# Mutational trials of a minibinder against a RatA family toxin

A tryptophan in a loop stood out at the binding site of the target, a type II toxin-antitoxin system RatA family toxin from Gammaproteobacteria. The site also included a largely hydrophobic helix and an arginine-bearing stretch of strand and loop.

Target sequence: MWRSASSHRWACSSCSATRSTSPSAEAVPHIERSALIPFPAADVYALVNDVERYPAFLPWCSATEILSKSETEVVARIDIAVRGRRETLVTRNRLTPTTAIDLEIIEGPFRRFEGRWLLTPLGDAGCRVDLGVSFELANRLVGAFASPFLHHIADRIVDAFAARARDVLG

Starting minibinder, 86 residues: MTLKEFKKKLKKIAKKYVGKEENAEMRMILFLSEVNKLYKEFKEKKKKGDKNAEKEFEKELEKMLKEFEEVMKEFEEEEEEFEKKN

Predicted structure:
């Protein structure tokens, strides 16, 4: 049974002990989180793909802007507000409706920051949501240090979308 | 860039992000992003093949990362204790 990891602490042991990394990602940190959401995969996919609504339910997201959009790709600016500071990411999302969203950060602080949302139907009424994230850092110590915090962020993001689904679809 | 300058810049970055404000995990990632940028600047400015300088910078980096993590854990533990008392 999958459980939300929203209560996880900043302990390194939970993020480093898994076999969730792919062989190609051993030189690049990789984080995976999953949750079971009691709503159809297509409906949850639509919430994940609705980047313009992120500021309404992601506490760290202060604004978004669609820079370009097609049937297979969305490029968006995402503003992060922390302690009154504003940081900006530009993401490119490649869409596989209603199954997957592959994202990369094309402007931002990390090289080769890539992510993947995967939505797997569980019958007619539910789905499993998987979020995987990989990134490249200039220094391996920074990468090892970052990994548990990226796990926590992934947990909170997945939990936020699950909560959003209950609010909007329920 | 000198080791002294590197240490000074690392401390400035840490001061931006340490604390008990909301979004602690996002603050940690932004802290690490800035540290990564600083380390790239060091790598670009150091003389090619200077292994001693790189080792000294890595030791200082590791020390700062451990100190920052320890301070952030103390804030988290204080929040839990405060919430239990209220």

Binder helix 2 supplied most of the starting contacts, reaching that tryptophan, W60, along with target V82, P109, F149 and I153. Every structure and outcome here was computed, and none was measured. Each trial was built on and compared with the best design so far, called the parent sequence.

## Trial 1: A24R and M28A

The helix 2 mutations A24R and M28A gave a design far superior by the score, which became the parent sequence. Binder position 24 had no steady target contact before or after, while A28 still lay against target F149. The smaller side chain may have let the helix settle more comfortably against that ring, although neither mutation was tested alone.

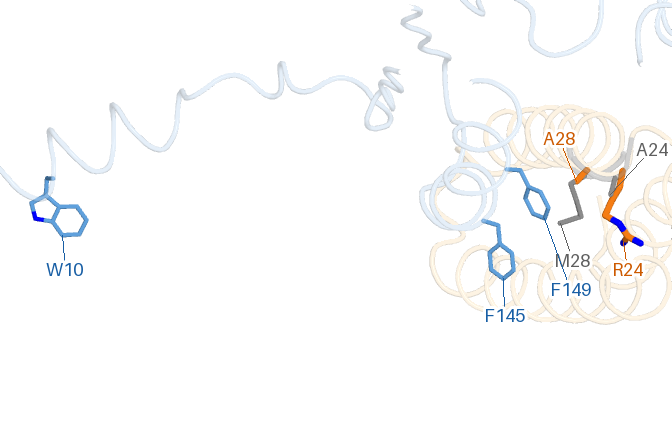
M28A and A24R with target W10, F145 and F149, showing old side chains in gray, new ones in orange and target residues in blue. The close-ups each come from a single predicted structure, whose polar contacts are dashed; the text follows the consensus of the predictions, so the two can differ.

## Trial 2: R27S and I29L

With R27S and I29L, the design was inferior by the score and was dropped. In helix 2, serine only grazed target V82, where arginine had packed. Leucine kept target F149, L150 and I153 but exchanged F110 for A146. Either loss of packing could have been responsible.

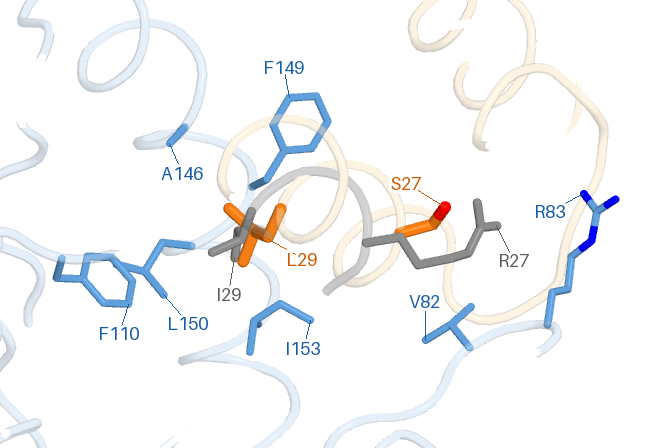
I29L and R27S with target V82, F110, A146, F149, L150 and I153.

## Trial 3: K43Q and E58Q

Pairing K43Q in helix 2 with E58Q in helix 3 proved inferior to the parent sequence. Binder K43 had formed a salt bridge with target E26 and a hydrogen bond to the A138 backbone, and glutamine kept neither. Binder Q58 preserved the hydrogen bond to target N139, though a neutral amide is usually a weaker acceptor than a carboxylate. The two effects could not be separated.

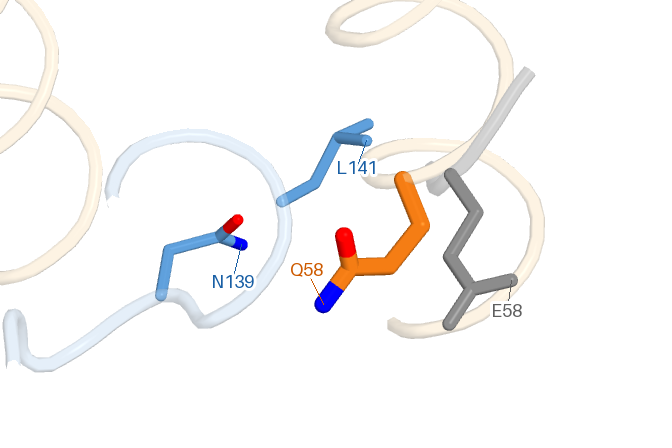
E58Q with target N139 and L141.

## Trial 4: S33I and K37E

The score placed S33I with K37E, both in helix 2, as inferior. Binder S33 had touched target P109 and F110 and hydrogen-bonded to the F110 backbone; isoleucine, lacking a hydroxyl, kept only P109. Binder position 37, previously without a steady partner, now brought a negative charge near target E87. Both the lost bond and repulsion were plausible costs.

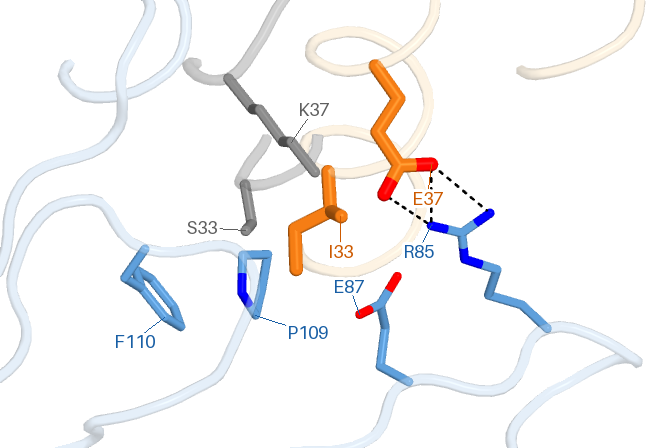
S33I and K37E with target R85, E87, P109 and F110.

## Trial 5: K16W and S33Y

K16W in helix 1 and S33Y in helix 2 made the design far inferior by the score. The binder could not be placed reliably, so its new contacts were unknown. Tryptophan removed a positive charge that had lain near target R85, but tyrosine may have been too bulky for the space beside target P109 and F110.

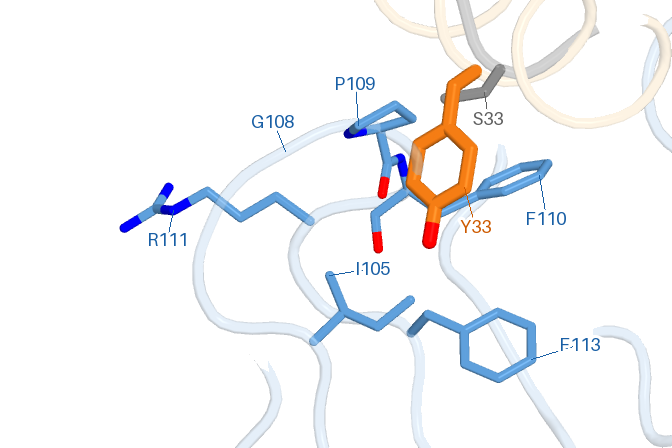
S33Y, with the variant laid onto the earlier design's pose, beside target P109, F110 and R111.

## Trial 6: E21W and R27K

The variant carrying E21W and R27K scored as far inferior. Binder E21, in the loop before helix 2, had formed a salt bridge with target R83. In a shifted pose, tryptophan lay against target V82, R83 and R85, while binder K27 lacked the arginine's contact with V82. The added aromatic surface apparently did not repay these losses.

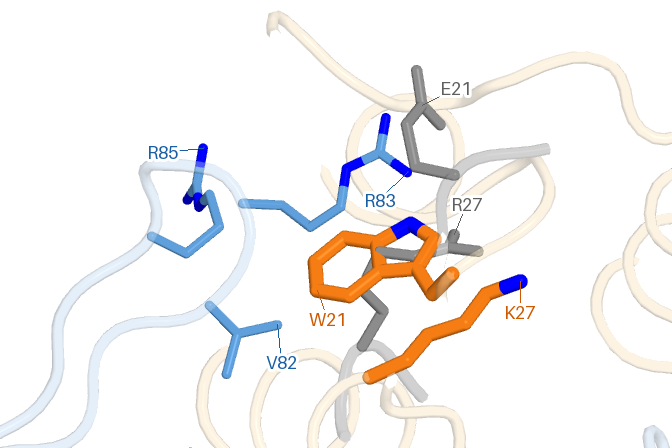
E21W and R27K with target V82, R83 and R85, the old binder laid onto the new pose.

## Trial 7: G19Y and I29Y

Two tyrosine mutations, G19Y and I29Y, were together inferior by the score. Binder loop position 19 lost its faint contact with target R83. Binder Y29 reached target P109 and hydrogen-bonded to E87, but left F149. The longer, more polar side chain may have suited this hydrophobic patch less well than an aliphatic one.

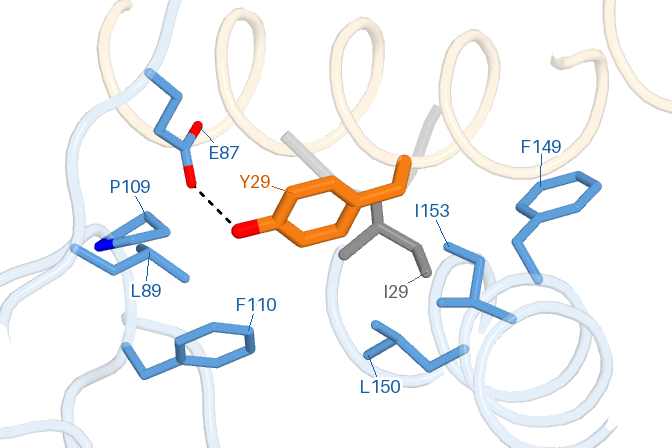
I29Y with target E87, P109, F110, F149, L150 and I153.

## Trial 8: E21Y and L65W

Combining E21Y with L65W yielded a far inferior design by the score. No dependable arrangement of the complex emerged to explain it. In the parent sequence, E21 had paired with target R83, and L65 in helix 3 had rested on target L141 and F145. Lost charge pairing or crowding by tryptophan remained conjectures.

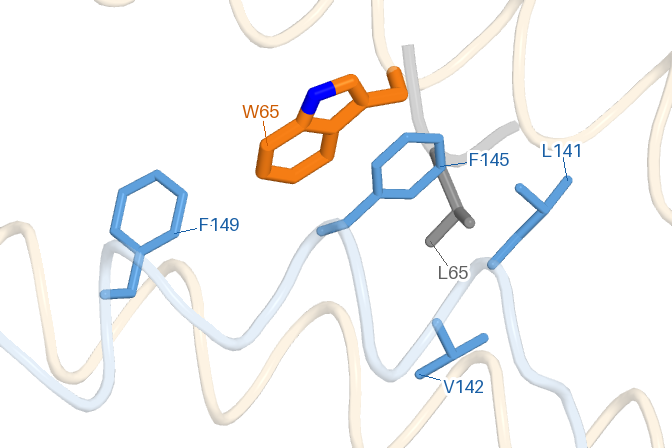
L65W with target L141, V142, F145 and F149.

## Trial 9: Y39V and L65E

Y39V with L65E was far inferior to the parent sequence. In helix 2, Y39 had covered target A138 and N139 and hydrogen-bonded to the latter, which valine scarcely reached. Binder E65 traded hydrophobic packing for a salt bridge with target R140, and the binder moved, separating its E21 from target R83. The new charge pair seemed insufficient compensation.

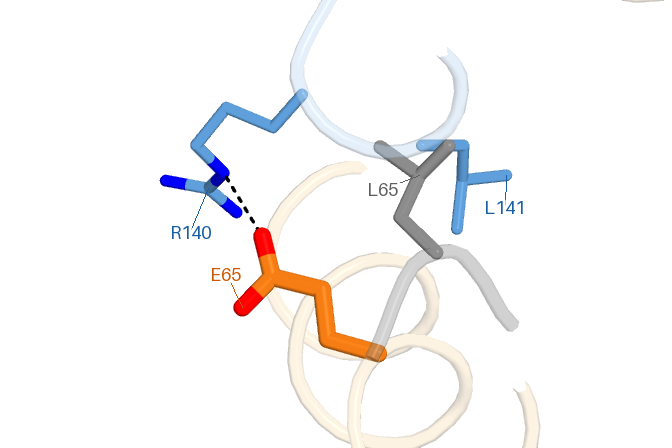
L65E with target R140 and L141, the old binder laid onto the new pose.

## Trial 10: E25Y and S33A

By the score, the helix 2 pair E25Y and S33A was far inferior. Tyrosine spread across target F149, H152 and I153 but gave up the hydrogen bond to H152, and alanine lost the bond to the target F110 backbone. The pose changed, bringing binder helix 1 onto target F145. The extra packing apparently did not replace the polar contacts.

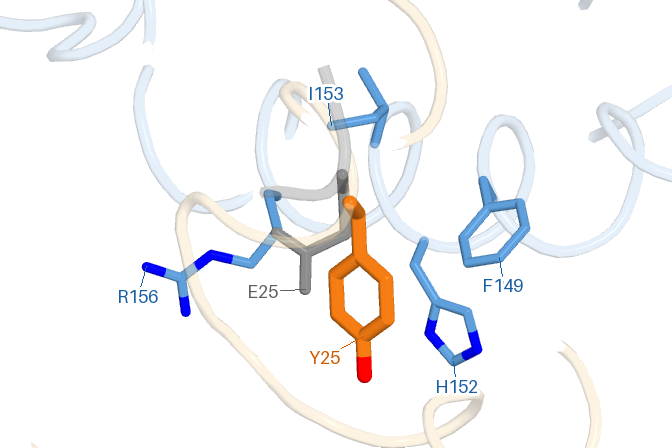
E25Y with target F149, H152, I153 and R156.

## Trial 11: K16D and E21W

K16D alongside E21W came out inferior by the score. Aspartate turned a like-charge approach to target R85 into a salt bridge, while tryptophan touched target V82 and R83 without the former charge pairing. The setback was smaller than in trial 6, perhaps owing to the new bridge or the retained binder R27, though a pose shift clouded the comparison.

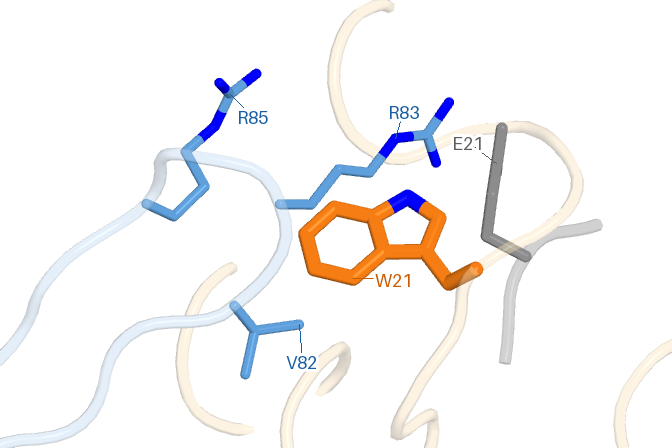
E21W with target V82, R83 and R85, the old binder laid onto the new pose.

## Trial 12: L30K and S33N

Introducing L30K and S33N into helix 2 left the design far inferior by the score. Its placement was too uncertain to assign contacts. Binder L30 had packed against target I80, E87 and P109, so lysine may have put a charge on a partly nonpolar surface, while asparagine may have fitted less well than serine.

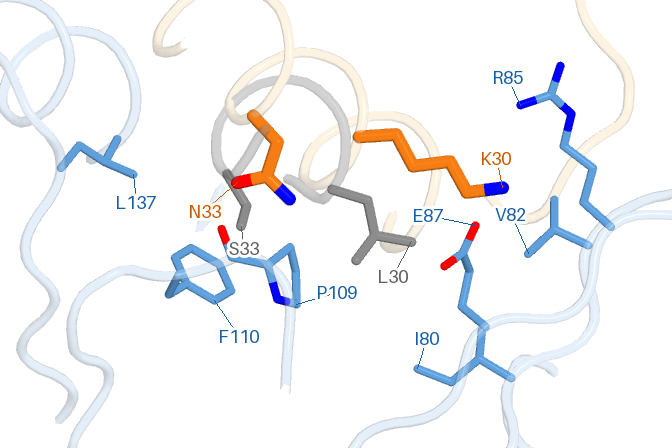
L30K and S33N with target I80, E87, P109 and F110.

## Trial 13: N36S and K43Q

N36S with K43Q, both in helix 2, was superior by the score and became the parent sequence. Serine kept target V142 but lost the asparagine's hydrogen bonds to the E136 and A138 backbones, and glutamine only brushed target N139. The binder repositioned: helix 1 met target L141 and F145, while binder E21 left target R83.

Because K43Q had also appeared in the inferior design of trial 3, it was not beneficial in every setting. The shorter residue at binder position 36 may have permitted the new arrangement.

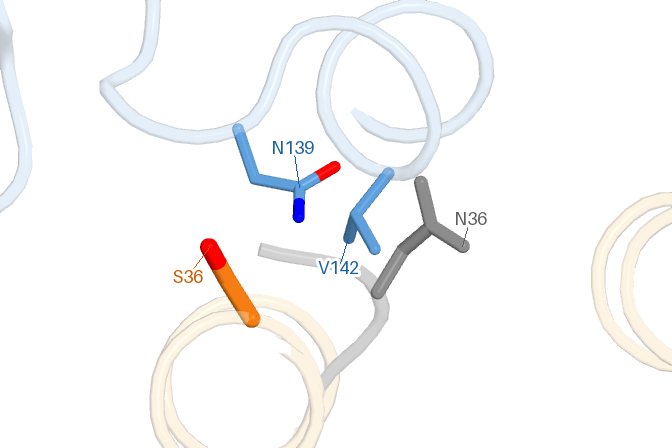
N36S with target N139 and V142, the old binder laid onto the new pose.

## Trial 14: I29L and K40E

Adding I29L and K40E in helix 2 produced a design far superior by the score, and both were carried forward. Leucine kept target I153 but released F149 and L150. Binder K40 had lacked a steady partner, whereas glutamate lay against target A138 and hydrogen-bonded to N139. That new anchor was a plausible source of the gain, although leucine, part of an inferior pair in trial 2, might have suited the altered pose.

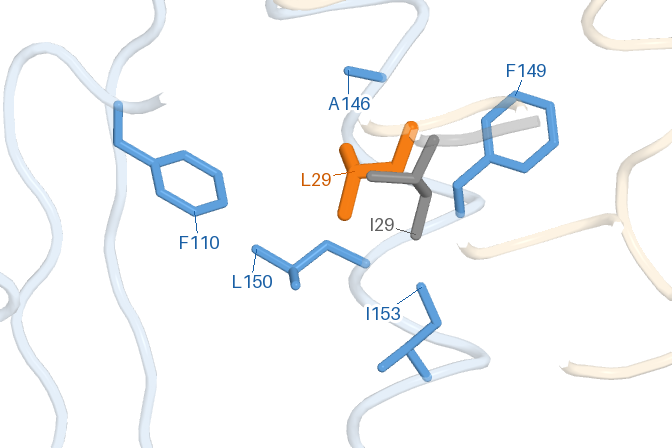
I29L with target F110, A146, F149, L150 and I153.

## Trial 15: L29V and S33V

The score rated L29V with S33V far inferior, leaving the parent sequence unchanged. Binder V29 touched target F149 and L150 instead of I153. Binder V33 stayed against target P109 but lost the serine's hydrogen bond to that residue's backbone. This loss, or valine's poor helix-forming tendency, may have contributed.

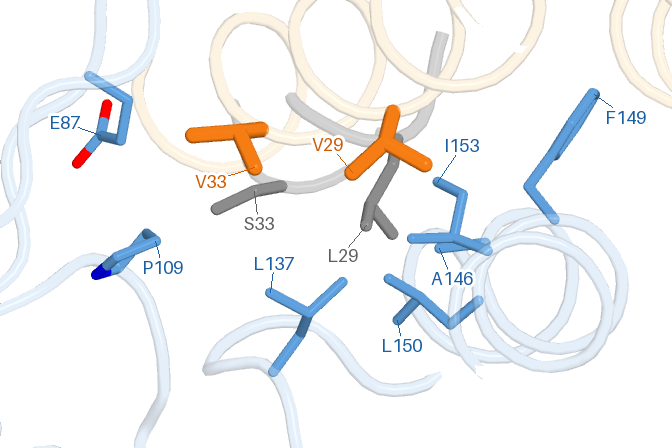
L29V and S33V with target P109, F149, L150 and I153.

## The final design

The best design came from trial 14 and carried A24R, M28A, I29L, N36S, K40E and K43Q. It was far superior to the start by the score, with a confidently predicted interface.

Final sequence: MTLKEFKKKLKKIAKKYVGKEENREMRALLFLSEVSKLYEEFQEKKKKGDKNAEKEFEKELEKMLKEFEEVMKEFEEEEEEFEKKN

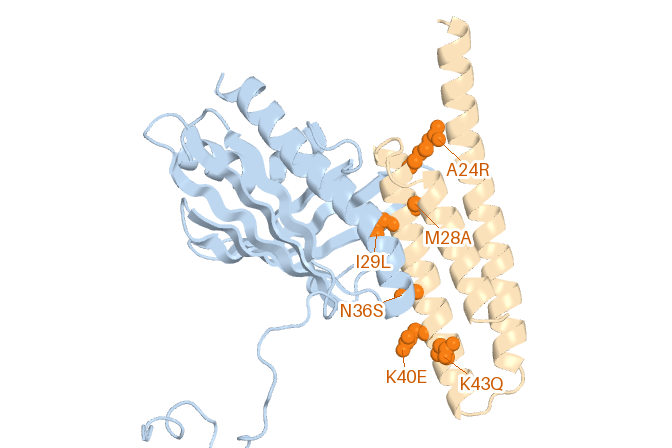
The final complex, with the target in pale blue, the binder in pale orange and side chains that differ from the start as orange spheres.

## What the predictions favored

The predictions favored a hydrophobic face on binder helix 2: M26 against target W60, I80, V82 and I153, a small A28 against F149, and leucines at 29, 30 and 32 against I153, P109 and V142, respectively. Binder F6, L10, Y17 and V18 extended this cover along the target helix.

Polar side chains completed the favored interface. Binder S33 hydrogen-bonded to the target P109 backbone, S36 to the A138 and N139 backbones in the final model, and E40 to N139. Binder E25, E34 and the pair E74 and E78 formed salt bridges with target R156, R85 and R83, respectively.

The predictions disfavored every variant that replaced binder S33, as well as those with aromatics at 21, 25 or 29, lysine at 30, or replacements of R27, Y39 or L65. Since all mutations came in pairs, these preferences were inferences. Overall, the predictions favored compact side chains and well-placed hydrogen bonds over added bulk.